# Designing an antibody Fv against a UPF0033 domain-containing protein

The target is a UPF0033 domain-containing protein from Alphaproteobacteria.

Target sequence: MQKKIMNIINLSGEVCPMTFVKTRLAIEKINYGERIKVIFDSSEAEVNVPRSLKELNHKIIEINKLDQNNFYIIIEK

Starting heavy (HC) and light (LC) variable domains, each numbered sequentially: VH: QVQLQQSGPGLVKPSGTLSLTCAVSGASISGKYQWSWVRQSPGRGLEWIGGIYGGDEKVYSPSLKSRVTMSVDQPKNQFSLHLTSVTAADTAVYYCARRRSTSEYWGQGTLVTVSS VL: DIQLTQSPSSLSVSVGDRVTITCRASQAIVGFLAWYQQKPGKAPKLLLYAYSERASGVPSRFSGSGSGTDFTLTISSLQPEDFATYYCQHFLLNKFFGGGTKVEIK

Here is the predicted structure of the unmutated complex.
């Protein structure tokens, strides 16, 4: 069931919209069927990034908290 | 606790340069924030001029890009706006602002009048 | 460039009224949408971000919705302190503001 995560990209400390822009850039660099894990620490990003990815029809595999301040999104191209 | 204090001349001659400074207290200018300048003309809405994103990336409004620069003075913990070749159309209240996540701080605003 | 058209441009309303303000983008937007409140002589204040999320300290009577090209700010029961001008804003790298909606006492 698990597919390989090609990269883990840490965007902690990034501000919107750079959180979303850098996530999209990372998706562009992988092949179809590959996955990336992206880490964020912004409450605005926790709402905006998944919503914007869904509006662009990107496949979100998982969103989970790492701790109180950090979350990650696993995205498949 | 974060405060943005604006300074700079309120009167600029046509063809001159508009220069404003935003001094920051309660946060480091080198922190990862959206630092921006926005203006508002009398009777018009708000217009974004440009911003500094996450550290040091600068983005300017396409309509002003040829005349605008922004700079950071890290030792003084401040950032500045320079707009060249001004005309009466540049008369406005100018604001600096900082945003991260759910919070946003604004300077007090500076009315800049472009007049002979 | 994305143009944001707000409607109405002004409203005359009474305390307790439900107020609805619309923001329409010239094309489907990707990225972030925010709402700002501005009172005369003051800087704008962030009201909502991420289409519908309230900024810190914003009362629950303010709510937002929308997607694609159409976005709405709702004030469920207008209070005396809510008479102001409201702006929508979209941003990705560049930022764009709507023309504003002035909410005035009837």
């Amino acid at each position: 069931m698990q597919k390989k995560i090609m990269n883990i990209i840490n965007l902690s400390g990034e501000v919107c919209p750079m959180t979303f822009v850098k996530t999209r850039l990372a998706i562009e660099k992988i092949n179809y069927g590959e996955r990336i894990k992206v880490i964020f620490d912004s409450s605005e990003a926790e709402v905006n990034v998944p919503r914007s990815l869904k509006e662009l029809n990107h496949k979100i595999i998982e969103i989970n908290k790492l701790d109180q301040n950090n979350f990650y999104i696993i995205i498949e191209k | 606790q974060v405060q943005l204090q604006q300074s700079g001349p309120g009167l600029v001659k046509p063809s001159g340069t508009l220069s404003l400074t935003c001094a920051v207290s309660g946060a480091s200018i080198s922190g990862k924030y959206q630092w921006s300048w926005v203006r508002q003309s009398p009777g018009r809405g708000l217009e974004w001029i440009g911003g500094i994103y996450g550290g040091d990336e600068k983005v300017y409004s396409p309509s002003l890009k040829s005349r605008v620069t922004m700079s950071v003075d890290q030792p003084k913990n401040q950032f500045s706006l320079h707009l060249t070749s001004v005309t009466a159309a540049d008369t406005a209240v100018y604001y600096c602002a900082r945003r991260r996540s759910t919070s946003e701080y604004w300077g007090q605003g500076t009315l800049v009048t472009v007049s002979s | 460039d994305i143009q944001l058209t707000q409607s109405p441009s002004s409203l005359s309303v009474s305390v307790g009224d439900r107020v609805t303000i619309t923001c329409r983008a010239s094309q489907a937007i990707v990225g972030f949408l925010a709402w700002y409140q501005q009172k005369p002589g003051k800087a704008p204040k962030l009201l909502l971000y991420a289409y519908s999320e309230r900024a810190s300290g914003v009362p629950s009577r303010f709510s937002g919705s929308g997607s694609g090209t159409d976005f709405t700010l709702t004030i469920s029961s207008l209070q005396p302190e809510d008479f102001a001008t409201y702006y929508c804003q979209h941003f990705l790298l560049n930022k764009f503001f709507g023309g504003g909606t002035k909410v005035e006492i009837k």

Every structure and binding outcome here comes from computation, and none has been measured.

## 1. HC Y53T

Is the HC Y53T mutant predicted to bind worse than the starting design, our current lead?

Yes, worse. The mutation replaces a large aromatic ring in CDR-H2 with a short, branched side chain. Neither design is placed reliably on the target, so contacts cannot explain the difference.

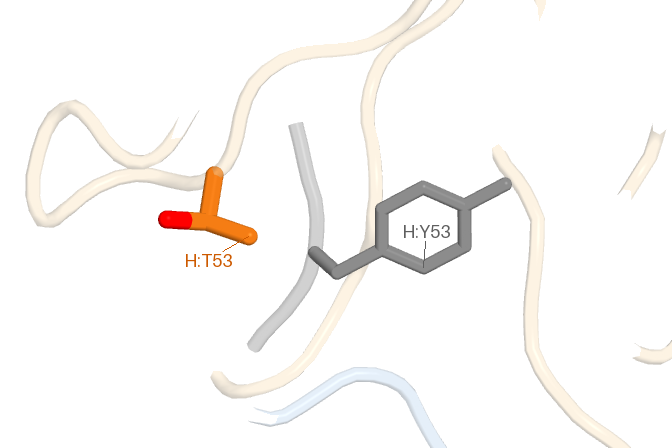
HC Y53T, with the old binder overlaid on the new pose, old side chain gray and new orange; target residues, blue elsewhere, are too distant to appear. Dashes in these pictures mark polar contacts in a single prediction; some don't hold up in repeat predictions, and the text doesn't count them.

## 2. HC Q34M

Is HC Q34M predicted to be favourable or unfavourable for binding?

Unfavourable. Methionine gives this CDR-H1 position a flexible, nonpolar side chain in place of a hydrogen-bonding amide. With both poses uncertain, the cause stays open.

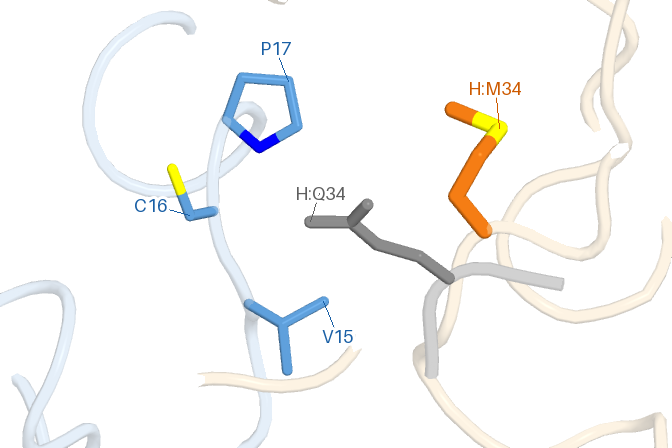
HC Q34M with target V15, C16 and P17.

## 3. LC Y51N

We need a binder at least as good as the current lead. Is LC Y51N expected to clear that bar?

No, it falls short. Asparagine keeps some polarity in CDR-L2 but gives up the ring's broad surface. There is no dependable pose to show whether that is the reason.

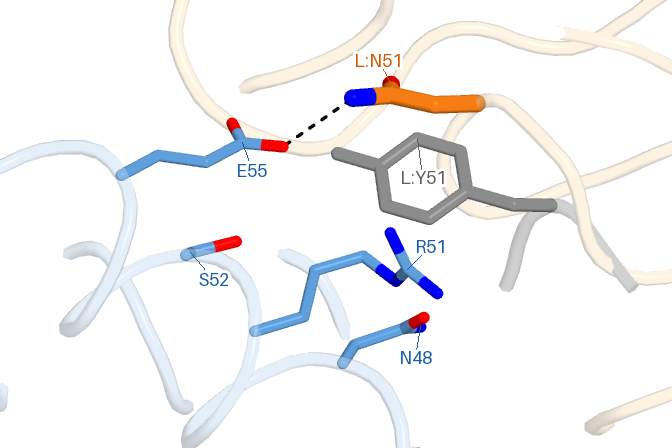
LC Y51N with target N48, R51, S52 and E55.

## 4. HC R99K

Does the HC R99K mutant bind less well than the current lead in the prediction?

Yes, less well. Lysine preserves the positive charge in CDR-H3, with fewer hydrogen-bond donors than arginine. Charge alone seems insufficient, though the poses are too uncertain to identify a lost contact.

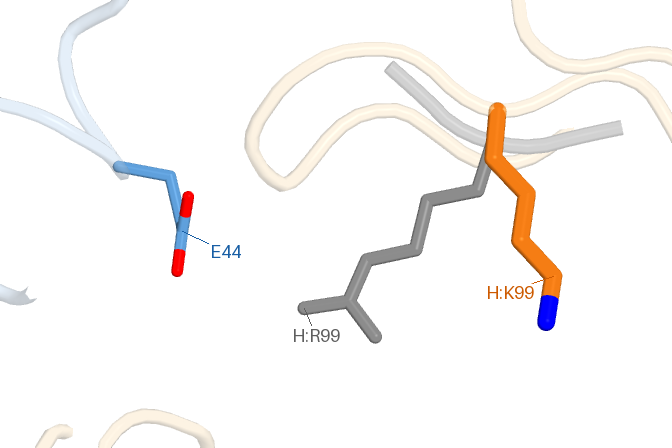
HC R99K with target E44.

## 5. LC G31H

Is LC G31H a gain, a loss or neutral for predicted binding?

A loss. Histidine adds bulk to CDR-L1 and restricts a backbone that glycine leaves flexible. Either could matter, but neither design settles into a trustworthy pose.

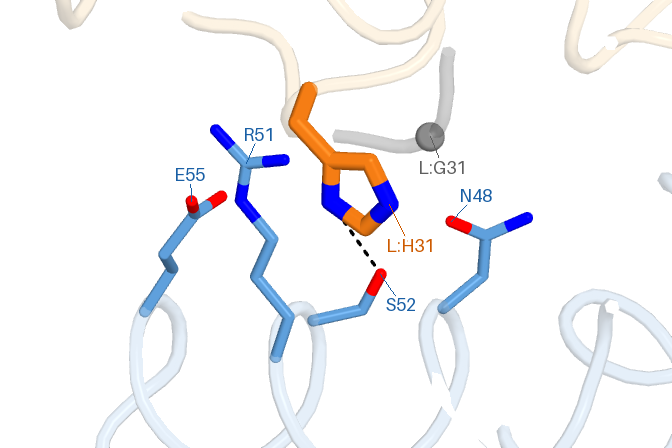
LC G31H, with the old binder overlaid on the new pose, beside target N48, R51, S52 and E55.

## 6. HC T102G

Is the HC T102G mutant predicted to bind worse than the current lead?

No, it binds better and becomes the current lead. The Fv now has a credible pose, although HC G102 itself makes no lasting contact with the target. The benefit is probably indirect: removing a branched side chain may let CDR-H3 adopt a shape that positions its neighbours well.

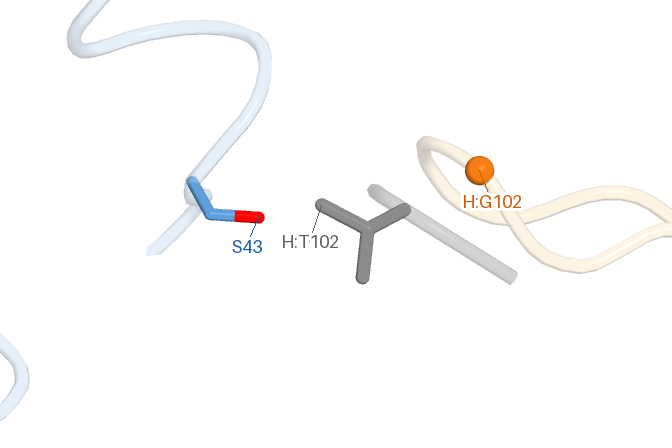
HC T102G with target S43.

## 7. LC Y49T

Does the prediction make LC Y49T favourable or unfavourable for binding?

Unfavourable. Although LC Y49 is a framework residue, it lies against target E44. With threonine the pose becomes unreliable, suggesting that the shorter side chain cannot supply the same supporting surface.

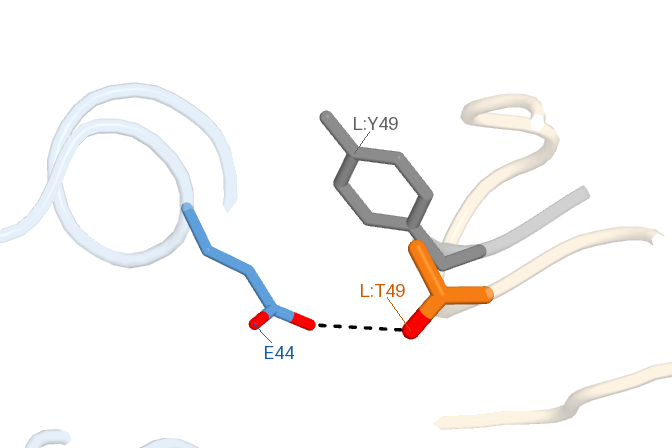
LC Y49T with target E44.

## 8. HC K32Q

Is HC K32Q expected to be at least as good as the current lead?

No, it falls short. In CDR-H1, HC K32 rests against target G13 and forms a salt bridge with target D41. Neutral glutamine cannot make that ion pair, which may be why the mutant has no well-defined pose.

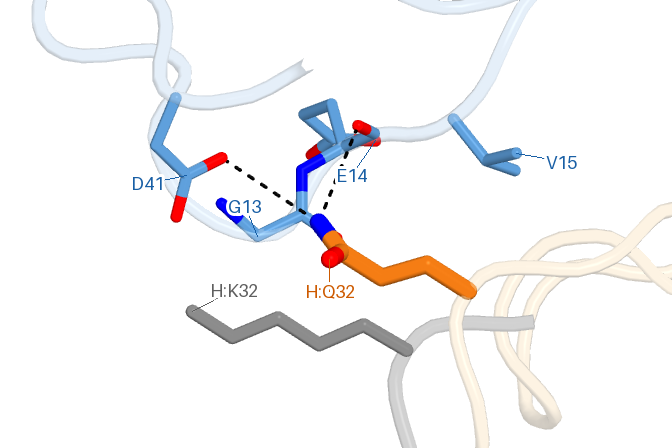
HC K32Q with target G13, E14, V15 and D41.

## 9. LC S52D

Is the LC S52D mutant modelled as binding less well than the current lead?

Yes, less well. LC S52, in CDR-L2, only grazes target R51. An aspartate near an arginine might seem attractive, yet the pose turns uncertain. That faint original contact does not explain the loss.

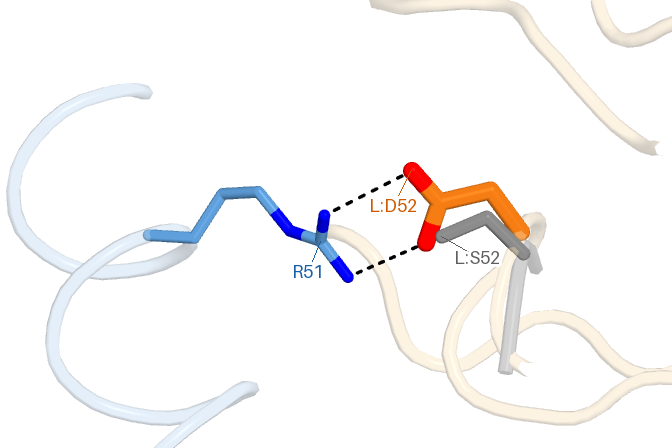
LC S52D with target R51.

## 10. HC R100N

Would you label HC R100N a gain, a loss or neutral for computed binding?

A loss. HC R100, in CDR-H3, grips target D41 through both a salt bridge and a hydrogen bond to its backbone. Asparagine is shorter and uncharged, and the mutant cannot be placed with confidence. This arginine looks like an anchor.

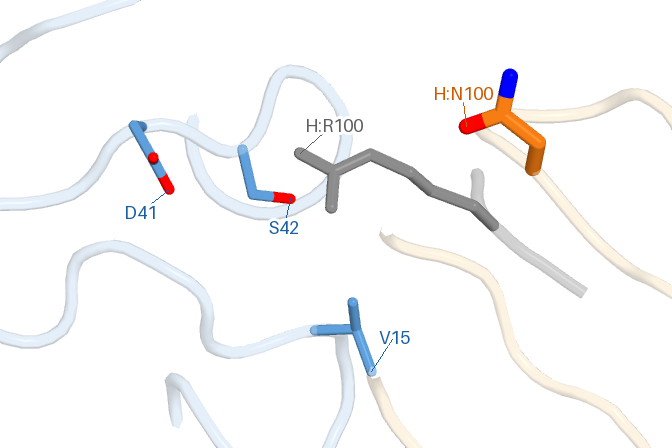
HC R100N with target V15, D41 and S42.

## 11. LC F91L

Is the LC F91L mutant predicted to bind worse than the current lead?

No, they are comparable, and the lead keeps phenylalanine. That CDR-L3 ring packs against target P17, which leucine only brushes.

Other contacts shift too. LC L92 moves from target V21 to P17, the LC G31 backbone trades a hydrogen bond with target E55 for one with N48, and HC Q34 loses its bond to the target C16 backbone. The gains and losses may roughly cancel.

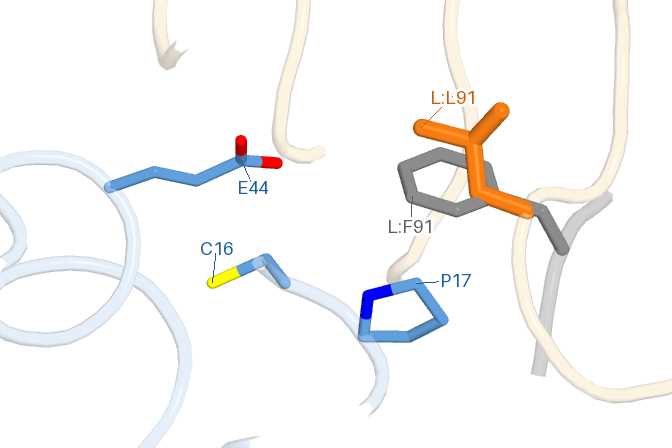
LC F91L with target C16, P17 and E44.

## 12. LC F32R

Is LC F32R favourable or unfavourable for predicted binding?

Strongly unfavourable. LC F32, in CDR-L1, nestles against target C16, P17, F20 and N48, a largely nonpolar patch. With arginine no convincing pose remains. The likely cost is twofold: losing the ring's fit and putting a charge where it is poorly compensated.

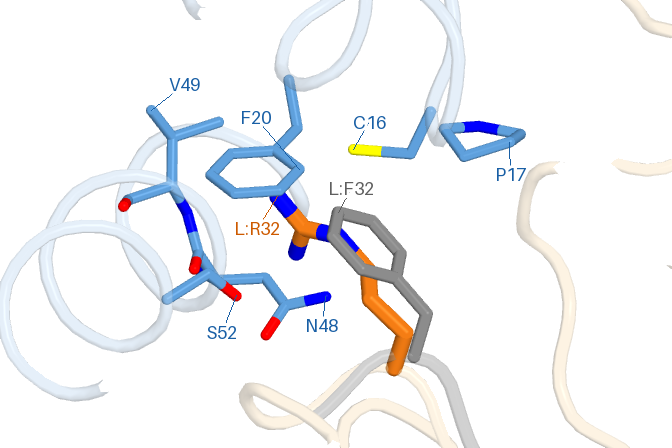
LC F32R, overlaid on the earlier design's pose, with target C16, P17, F20, N48, V49 and S52.

## 13. HC S103D

If the bar is the current lead's predicted binding, does HC S103D reach it?

Yes, it about matches it, but is not carried forward. Neither serine nor aspartate at this CDR-H3 position holds a steady contact with the target, which probably explains the tolerance. The LC G31 backbone gains a hydrogen bond to target N48, without clear benefit.

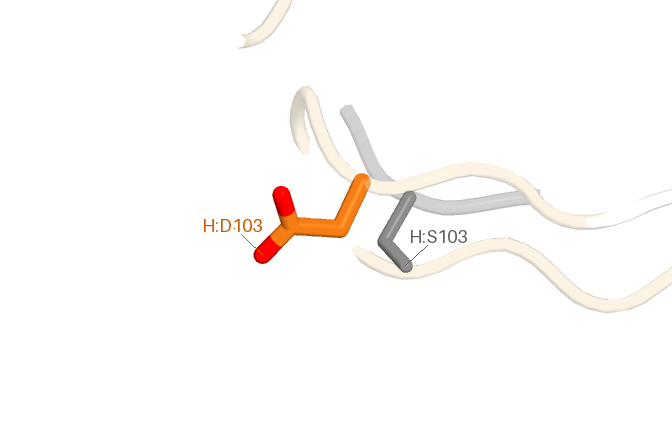
HC S103D, with no target residue near enough to draw.

## 14. HC G54P

Does the model have HC G54P binding less well than the current lead?

No, it binds better and takes over as lead. Glycine in CDR-H2 only skims target G13 and V15, whereas proline packs against V15. Its nonpolar ring suits valine and may also stiffen the loop. The gain comes even though HC Q34 loses its hydrogen bond to the target C16 backbone.

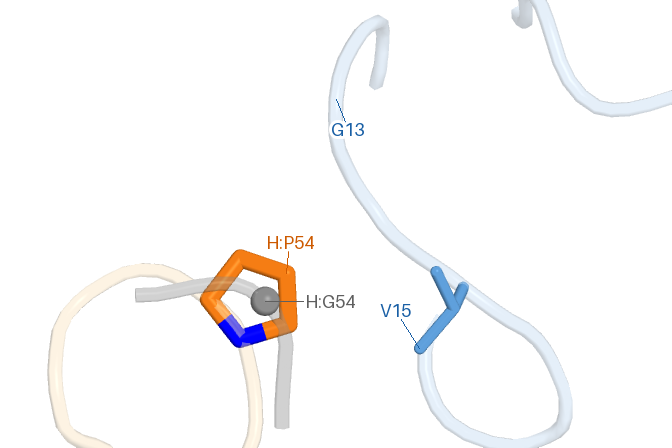
HC G54P with target G13 and V15.

## 15. HC R100K

In the prediction, is HC R100K a gain, a loss or neutral for binding?

A loss. Arginine's salt bridge and backbone hydrogen bond with target D41 both disappear, and lysine finds no stable partner. Neighbouring HC S101 exchanges its hydrogen bond to the target E44 backbone for one made through its own backbone.

Together with HC R100N, this suggests that the site needs the reach and branched hydrogen-bonding tip of arginine, beyond positive charge alone.

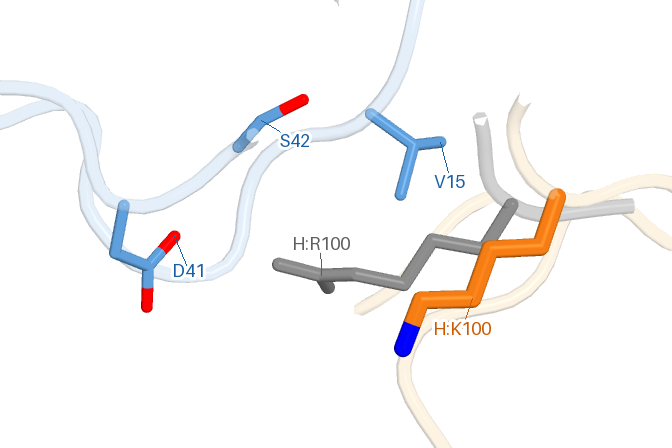
HC R100K with target V15, D41 and S42.

## 16. HC Q34F

Is the HC Q34F mutant expected to bind worse than the current lead?

No, it binds better, and the mutation is kept. Both glutamine and phenylalanine make only glancing contact with target V15, so direct packing does not explain the gain. Elsewhere, HC R100 adds a hydrogen bond to the target E14 backbone and LC L92 packs against target P17.

The ring may help organise the surrounding loops. Methionine fared worse here, albeit in the starting design, so hydrophobicity alone is a doubtful explanation.

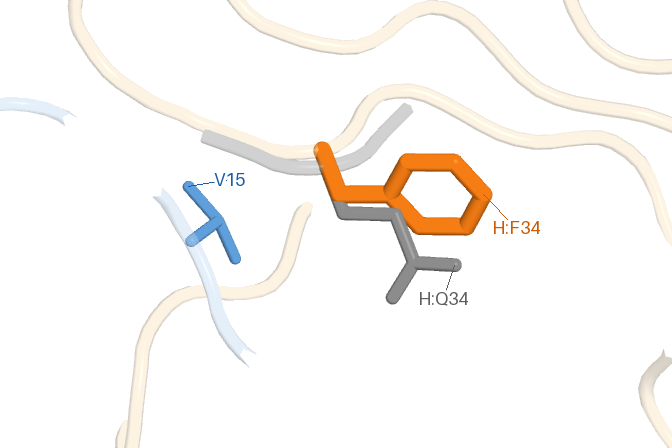
HC Q34F with target V15.

## 17. LC F91Y

Is LC F91Y computed to be favourable or unfavourable for binding?

Strongly favourable, and it becomes the lead. Tyrosine retains the ring's contact with target P17, and adds both packing and a hydrogen bond with target E44. Meanwhile HC R99 loses its salt bridge to E44, and LC L92 its contact with target V21.

Since leucine here was about equal to phenylalanine, the gain plausibly comes from the hydroxyl, held by the ring within reach of E44.

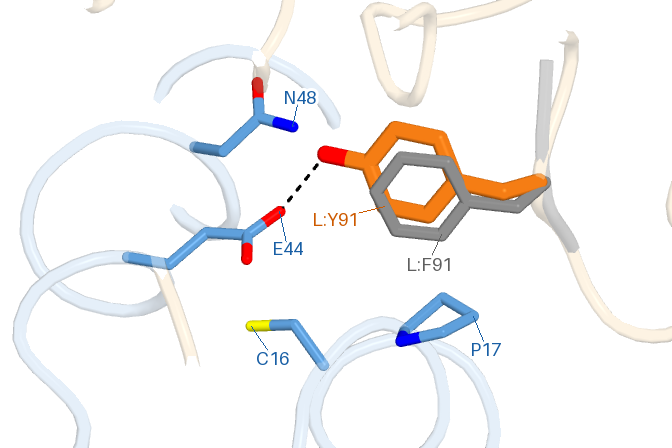
LC F91Y with target C16, P17, E44 and N48.

## What this target wants from a binder

The best design overall combines HC Q34F, HC G54P, HC T102G and LC F91Y. It has a confidently modelled interface and is predicted to bind far better than the start.

Final sequences: VH: QVQLQQSGPGLVKPSGTLSLTCAVSGASISGKYFWSWVRQSPGRGLEWIGGIYPGDEKVYSPSLKSRVTMSVDQPKNQFSLHLTSVTAADTAVYYCARRRSGSEYWGQGTLVTVSS VL: DIQLTQSPSSLSVSVGDRVTITCRASQAIVGFLAWYQQKPGKAPKLLLYAYSERASGVPSRFSGSGSGTDFTLTISSLQPEDFATYYCQHYLLNKFFGGGTKVEIK

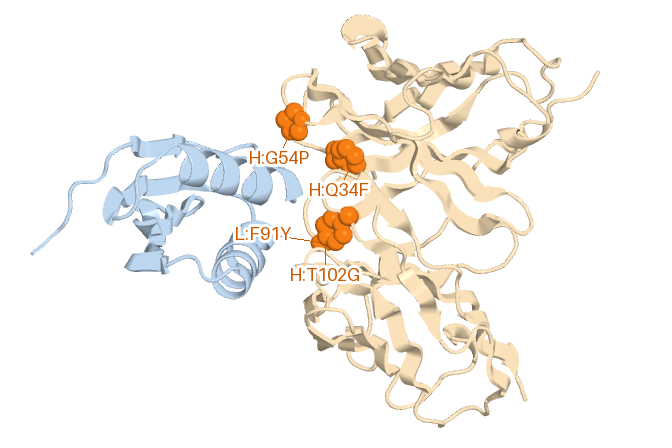
The final complex, with the target pale blue, the binder pale orange and the mutated side chains as orange spheres.

The predictions favour aromatic and nonpolar side chains over the target patch around P17 and F20. LC F32 is central, joined by LC V30, LC L92 and HC Y53, while HC P54 covers target V15 in the adjoining loop.

At the target's acidic residues, they favour specific partners: arginine at HC 100 for D41, and tyrosines at LC 49 and LC 91 for E44. HC S101 adds hydrogen bonds to target S43 and the E44 backbone. Lysine is preferred to glutamine at HC 32, though in the final model it retains only its packing against target G13.

Along the target helix bearing V47, N48 and R51, LC G31 and A50 supply backbone hydrogen bonds, and LC Y51 and E53 add packing. Glycine at HC 102 and phenylalanine at HC 34 appear to help indirectly.

The predictions argue against arginine at LC 32, lysine for arginine at HC 99 or 100, and small polar replacements for HC Y53, LC Y49 or LC Y51. They also disfavour histidine at LC 31 and aspartate at LC 52, despite the nearby target R51.